# A minibinder against a DUF1257 domain

The binder covers a helix and a neighbouring strand on a DUF1257 domain-containing protein from Richelia intracellularis, and also reaches a stretch near its N-terminus. All structures and binding changes here are computed, not measured.

Target: MSHFSTLRTKITDSEILTSSLNDLGIPVLINEDVRGYNGQHVCADIVAVLEGEYDLGWSRNADGSFDLIADLWGVAKKHNQTELINSINQKYAVNKTLKEVKQRGLQDANIKLVLK

Starting binder: QDIKKLNKYKYQIFYFYLEIKDKGKDEYLLVYVLFLYDSNGNLVDIFIYIKIIDESEAINEEEIERKFKEFIKKLLQ

Backbone model:
């Protein structure tokens, strides 16, 4: 009887995912357990350690993308899970864009995120 | 931004700016990001579109959303 859900993502870069979690102030564990209902847990490649008794995890598929693995009902008890996941995805996309721009021959340029 | 629906898919669009300073030159990039979800909540695509702009260029969010809706519809044909 598992309360863990698995959702496919299009996240492919583990270093960008990890740095994005760090940017949001979320502690990261590598190759560790994701906490779930009633002390259940599953191992994931990347774990976001959340306040409370539940975590988010990501595990890479054979196609190179990550699945999100979590007891989302449990996460929702202390977090707005939708806003949390959206923030992680948005930070990932920002950091991925920064990496792509630097790789297009702007490695020495100063690049700054500007909010209007 | 808010998650919206198109057919059986859900999507979210957000945008941000990058200021690039390279040896006394300033350039601004407007970056659009589309997250596309299926009906089960899987994130099935992330589209990143980058446009070089002038600092003063106005953003028409309604036109941007319209273009992405048309883009999504073409993908689903």
């Amino acid at each position: 009887m598992s309360h863990f859900s698995t959702l496919r993502t299009k996240i492919t870069d583990s270093e960008i995912l990890t740095s994005s979690l760090n940017d949001l102030g979320i502690p990261v564990l590598i190759n560790e357990d994701v906490r779930g209902y009633n002390g259940q847990h599953v191992c994931a490649d990347i774990v976001a350690v959340l306040e409370g008794e539940y975590d988010l995890g990501w595990s890479r598929n054979a196609d190179g993308s990550f699945d999100l693995i979590a007891d989302l009902w449990g996460v929702a008890k202390k977090h707005n899970q939708t806003e949390l996941i959206n923030s992680i995805n948005q930070k990932y996309a920002v950091n991925k864009t920064l990496k792509e721009v630097k790789q297009r021959g702007l490695q020495d340029a100063n690049i700054k995120l500007v909010l209007k | 931004q808010d998650i919206k629906k198109l057919n059986k898919y859900k999507y979210q669009i957000f945008y941000f700016y990058l200021e690039i300073k390279d040896k006394g030159k300033d350039e601004y990039l407007l970056v659009y990001v589309l997250f596309l979800y299926d009906s089960n909540g899987n994130l099935v695509d992330i589209f990143i579109y980058i446009k070089i702009i002038d600092e003063s260029e106005a953003i028409n969010e309604e036109e941007i959303e319209r273009k992405f809706k048309e883009f999504i519809k073409k993908l689903l044909q």

The binder's second strand pairs with the target's, with backbone hydrogen bonds from binder Y17, E19 and K21 to target V114, K112 and N110. Mutations always refer to the binder, and each step builds on the best design so far.

## The paired strand and its neighbours

Step 1 makes L18M, I20L, K21R and E55L: a large predicted regression from the starting design. Binder L18 sits against target L98 and L113, and binder I20 against L106 and I111. The variant has no reliable placement. The swaps are conservative, so this greasy patch may be sensitive to shape, though no mutation is tested alone.

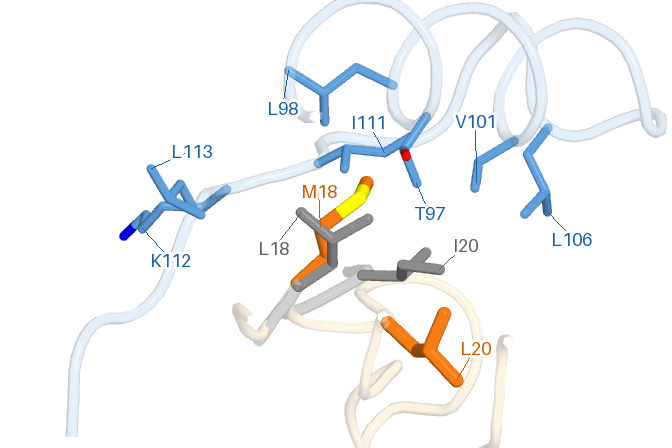
L18M and I20L laid onto the earlier pose near target L98, L106, I111 and L113, with old side chains gray, new ones orange and target residues blue. Only one of the repeated predictions is pictured each time, with dashes for its possible hydrogen bonds; the discussion ignores those that don't recur across predictions.

In step 2, the model output for F16Y, L29M, N42E and L43I is severely impaired binding. Binder F16 lies on target V94, T97 and L113, while binder N42 and L43 hydrogen-bond to the backbone of target R8. No convincing complex forms. A hydroxyl may suit the largely nonpolar site poorly, but the loop changes could equally be responsible.

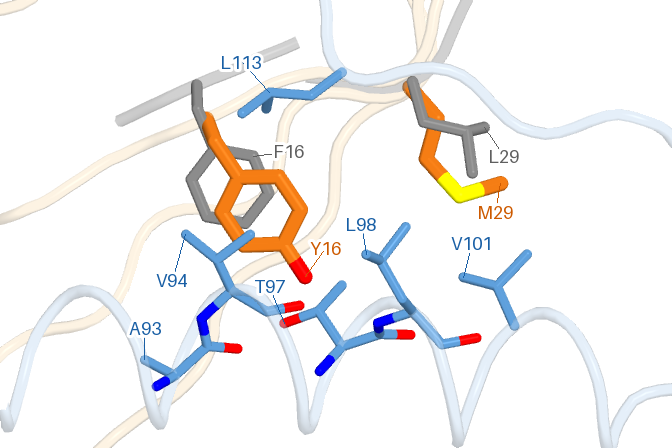
F16Y and L29M laid onto the earlier pose near target V94, T97, V101 and L113.

Step 3's Q12H, F14D, E19Q and N42Q sharply compromise predicted affinity. The binder's position becomes uncertain. One plausible cause is aspartate replacing the F14 ring, which covers target Q90, A93 and V94: burying a charge there would be costly.

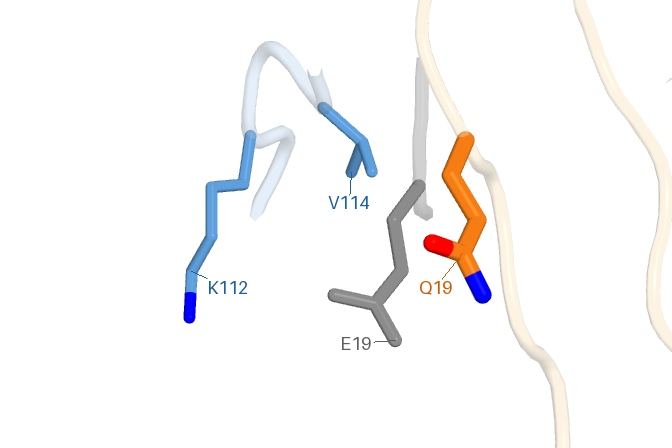
E19Q laid onto the earlier pose beside target K112 and V114.

For step 4, consider Y15W, D26Q, V44L and D45E. Predicted affinity is raised, and all four are carried forward. Binder Y15 has no lasting contact, whereas the larger W15 reaches target K116, taking over from binder Y17. An indole suits lysine's long aliphatic stem. Binder Q26 stays off the target, and L44 and E45 still only graze target K10. Binder Q12 also gains hydrogen bonds to target N86 and N89, so the credit cannot be assigned.

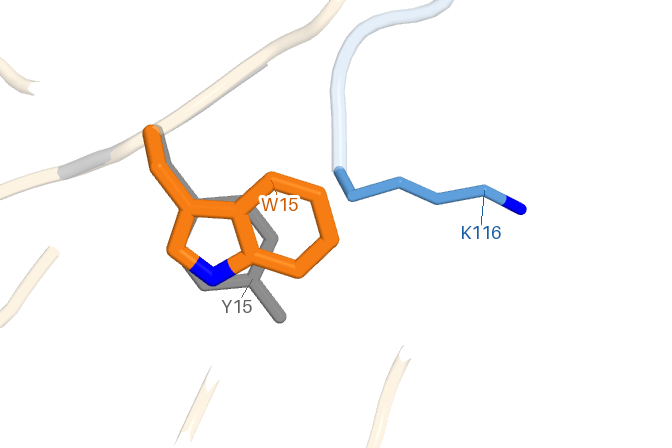
Y15W beside target K116.

## The binder's loop and the hydrophobic face

If step 5's K21Y, N42Q, L43E and L44E were made, binding would probably be badly compromised. Binder Y21 keeps the strand pairing, and E44 rests on target K10. However, both hydrogen bonds to target R8 disappear as binder Q42 shifts to target L7 and E43 loses contact. Loosening this loop may explain the drop.

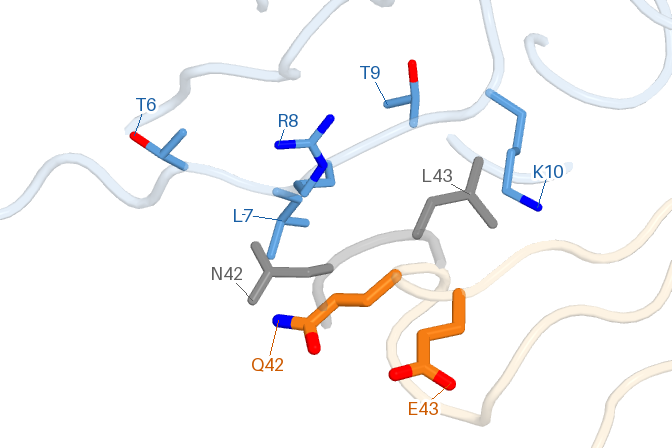
L43E and N42Q near target L7, R8, T9 and K10.

Against the best design so far, step 6's Q1R, L18Q, L29D and Y37F are predicted to leave a much poorer binder. No dependable pose emerges. Polar groups replace the leucines facing target L98, L113 and V101, probably a mismatch, and binder Y37 loses the hydroxyl available to bond with target N89.

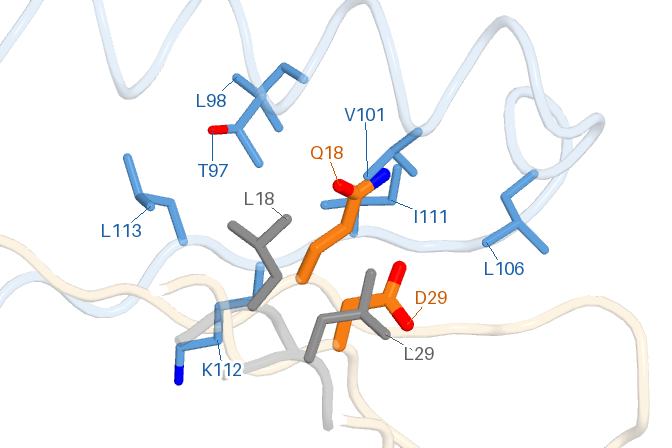
L18Q and L29D laid onto the earlier pose near target L98, V101 and L113.

Step 7 makes F16R, L29H, Y37R and L44I: a steep predicted regression. The model cannot place the binder with confidence. Arginine at 16 would bring a charge among target V94, L113 and L115, a likely penalty, while arginine also replaces the tyrosine bonded to target N89.

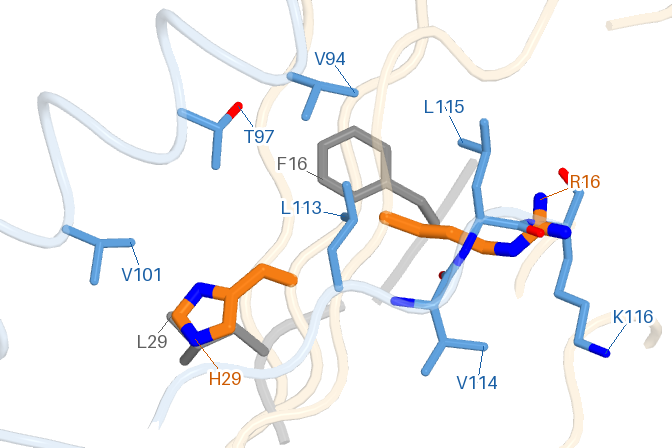
F16R and L29H laid onto the earlier pose near target V94, V101, L113 and L115.

In step 8, the model output for L18F, E19K, I20Y and L43G is greatly impaired binding. The pose is unresolved. Rings at 18 and 20 may crowd the hydrophobic patch, binder K19 would face the like charge of target K112, and glycine removes the side chain resting on target T9 and K10.

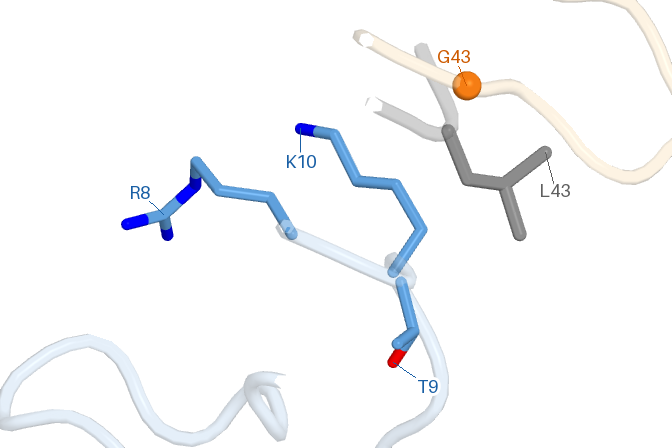
L43G laid onto the earlier pose beside target R8, T9 and K10.

Step 9's E19M, L43E, E45V and I48L heavily compromise predicted affinity. Binder M19 keeps its pairing with target K112. This time binder E43 holds the bond to R8 and adds others to K10 and N89, while V45 settles on K10. Binder L48 leaves target A93, and binder Q12 loses its hydrogen bonds, as in step 5. These mixed changes do not clearly explain so large a drop.

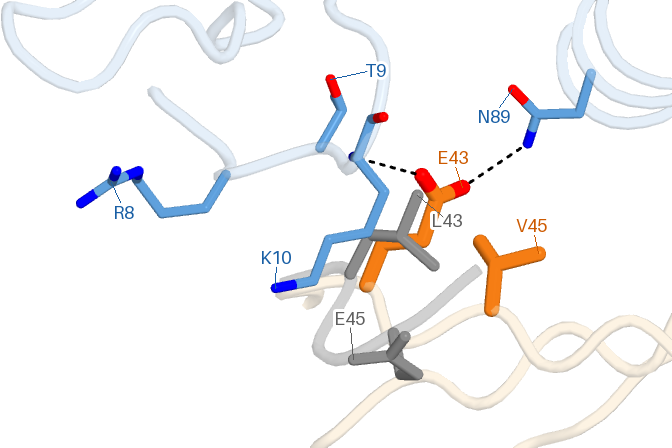
L43E and E45V near target R8, T9, K10 and N89.

## Along the target's helix

For step 10, consider D2K, K21D, F35L and L75I. Predicted affinity is raised, and the set is kept. Binder F35 touches target N89 and A93; the smaller L35 lies on N89 and Q90. Binder Q12 now hydrogen-bonds to N86 and Q90, suggesting a better fit along the helix. Binder D21 keeps the backbone bond to target N110, and K2 and I75 stay clear of the target. No mutation is isolated.

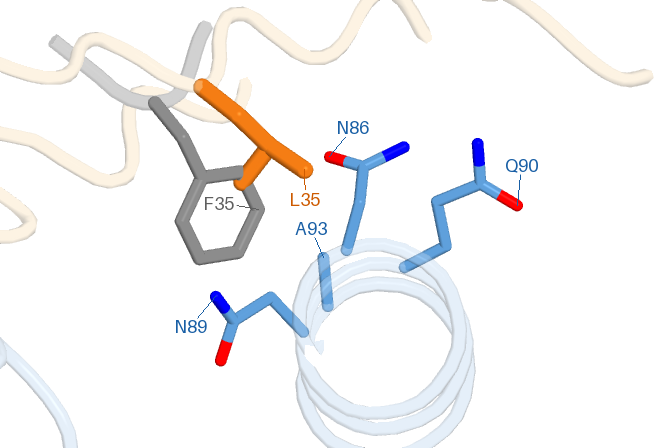
F35L among target N86, N89, Q90 and A93.

If step 11's Q12K, F16R, I20L and D21N were made, binding would probably be severely compromised. No trustworthy pose remains. Arginine again replaces the ring on target V94 and L113, and lysine lacks the amide that lets binder Q12 both donate and accept hydrogen bonds. Either could contribute.

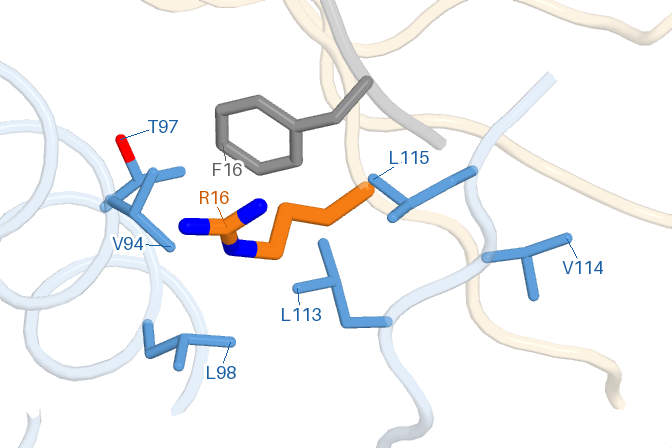
F16R laid onto the earlier pose near target V94, T97 and L113.

Step 12's I3L, F14A, L29A and D38K are predicted to leave a far poorer binder. Binder L3 still touches target N86, and K38 stays off the target. Binder A14 keeps Q90 but no longer reaches V94, and A29 lets go of V101. The alanines probably leave hydrophobic surface poorly covered.

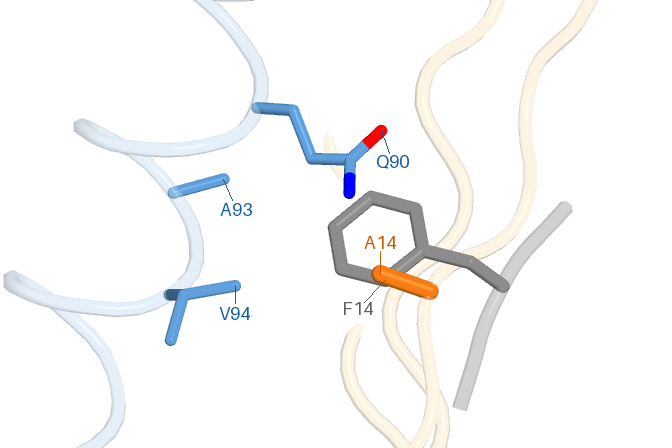
F14A beside target Q90, A93 and V94.

Step 13 makes F16W, Y17L, L44Q and I48T: a major predicted regression. The binder finds no convincing position. Tryptophan may be too large for the F16 site, while binder Y17's ring on target V114 and K116 is removed and the isoleucine against A93 and K96 shrinks.

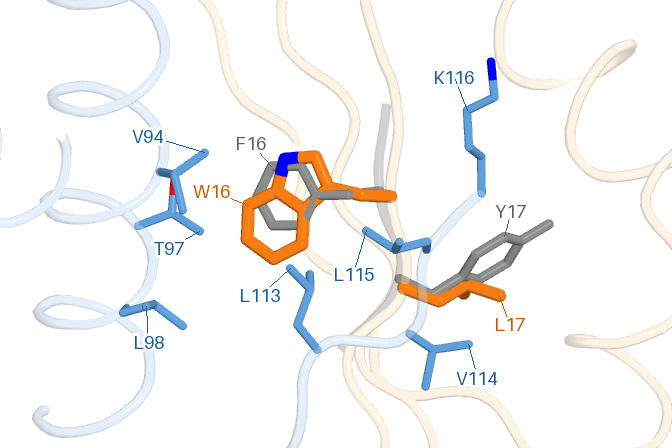
F16W and Y17L near target V94, L113, V114 and K116.

In step 14, the model output for Q1N, I3L, I13P and Y49K is improved binding, and all four are carried forward. Binder Q1 has no stable partner, but the shorter N1 hydrogen-bonds to target N86, S87 and Q90, a natural match for these polar residues. Binder L3 adds T82 to its contact with N86. Binder P13 and K49 make no lasting contact. The gain plausibly comes from the N-terminus, though indirect effects remain possible.

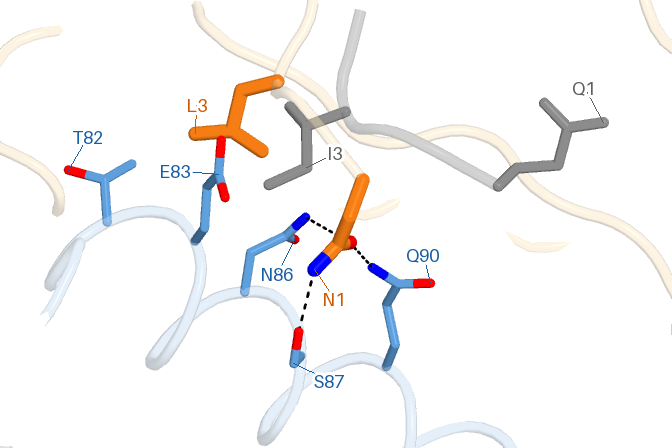
Q1N and I3L near target T82, N86, S87 and Q90, with the old binder laid onto the new pose.

Step 15's N1Q, Q12F, D22Y and E45D roughly spare predicted affinity, and the best design so far stands. Binder Q1 bonds only to target S87, and F12 keeps the packing on N86 and Q90 without the hydrogen bond. Binder Y22 adds target D108 to L106 and A109, while D45 still skims K10. Added packing may offset the lost bonds.

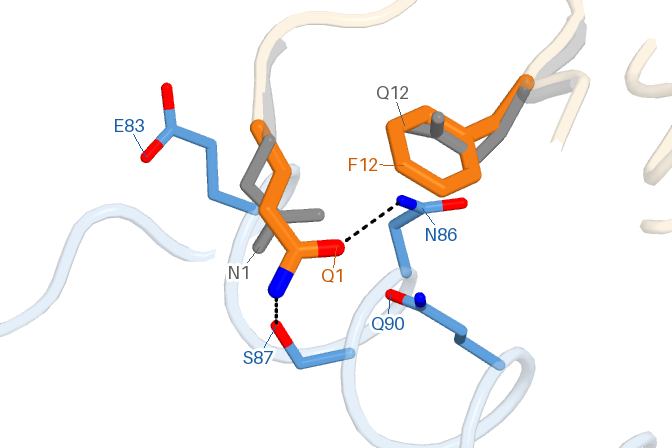
N1Q and Q12F near target N86, S87 and Q90.

## The target's strand and the loop before it

For step 16, consider I20F, D22G, L29M and E45M. Predicted affinity is lowered, and the set is dropped. Binder F20 keeps target L106 and I111 and adds A109, M29 stays on V101, and M45 only brushes K10. Glycine gives up binder D22's contacts with L106 and A109 and may loosen the strand, possibly outweighing the ring's extra reach.

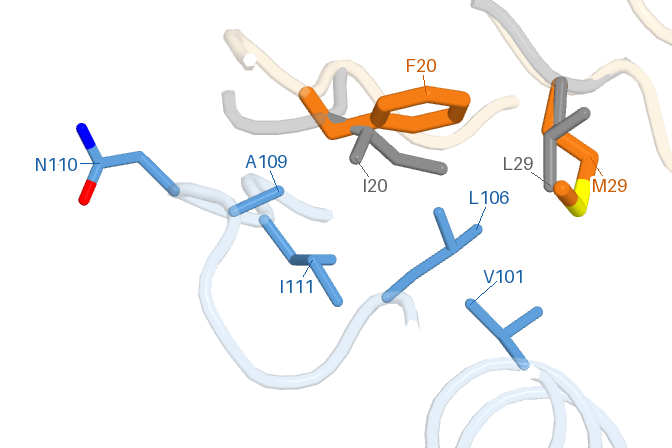
I20F and L29M near target V101, L106, A109 and I111.

If step 17's E19L, I20L, Y37F and E61L were made, binding would probably be greatly compromised. The pose becomes unreliable. The mutations remove binder E61's salt bridge with target K116, the acid beside K112, and the hydroxyl of binder Y37, which bonds to N86 and N89. Lost polar pairing is a plausible cause, although I20L also accompanies the large drops in steps 1 and 11.

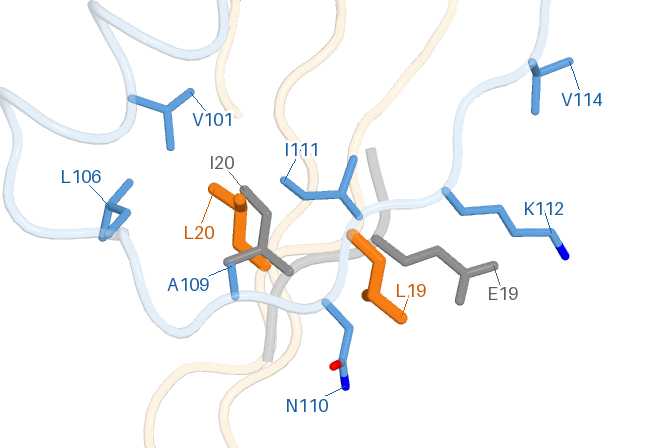
E19L and I20L laid onto the earlier pose near target L106, I111, K112 and V114.

## What the target wants

The overall best design comes from step 14 and combines the mutations of steps 4, 10 and 14. It is predicted to bind far better than the start, with a confidently modelled interface.

Final binder: NKLKKLNKYKYQPFWFYLEIDDKGKQEYLLVYVLLLYDSNGNLLEIFIKIKIIDESEAINEEEIERKFKEFIKKILQ

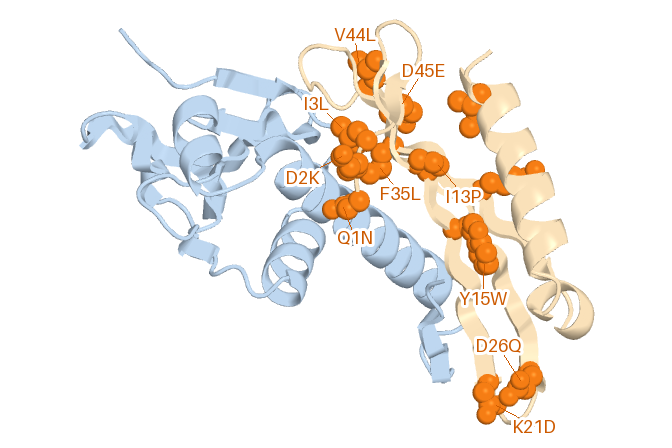
The final complex, with the target pale blue, the binder pale orange and side chains that differ from the start as orange spheres.

Because mutations come in groups, preferences at single positions are inferences. The predictions favor a binder strand paired through positions 17, 19 and 21 with target V114, K112 and N110. Beside it, they favor binder F14, F16, L18, I20 and L29 covering the hydrophobic surface formed by target V94, L98, V101, L106, I111 and L113. Every variant altering these five fares worse, even with conservative swaps.

At the helix's polar end, around target N86, N89 and Q90, the predictions favor hydrogen-bonding side chains at binder N1 and Y37 and leucines at 3 and 35, while position 12 can take glutamine or phenylalanine. They also favor binder W15 and E61 against target K116, glutamate at 19 beside K112, and binder N42 and L43 holding the backbone of target R8.

The changes to avoid, by these predictions, are charges, alanines or extra bulk on the hydrophobic face, substitutions in the loop at 42 and 43, and loss of the hydroxyl at 37.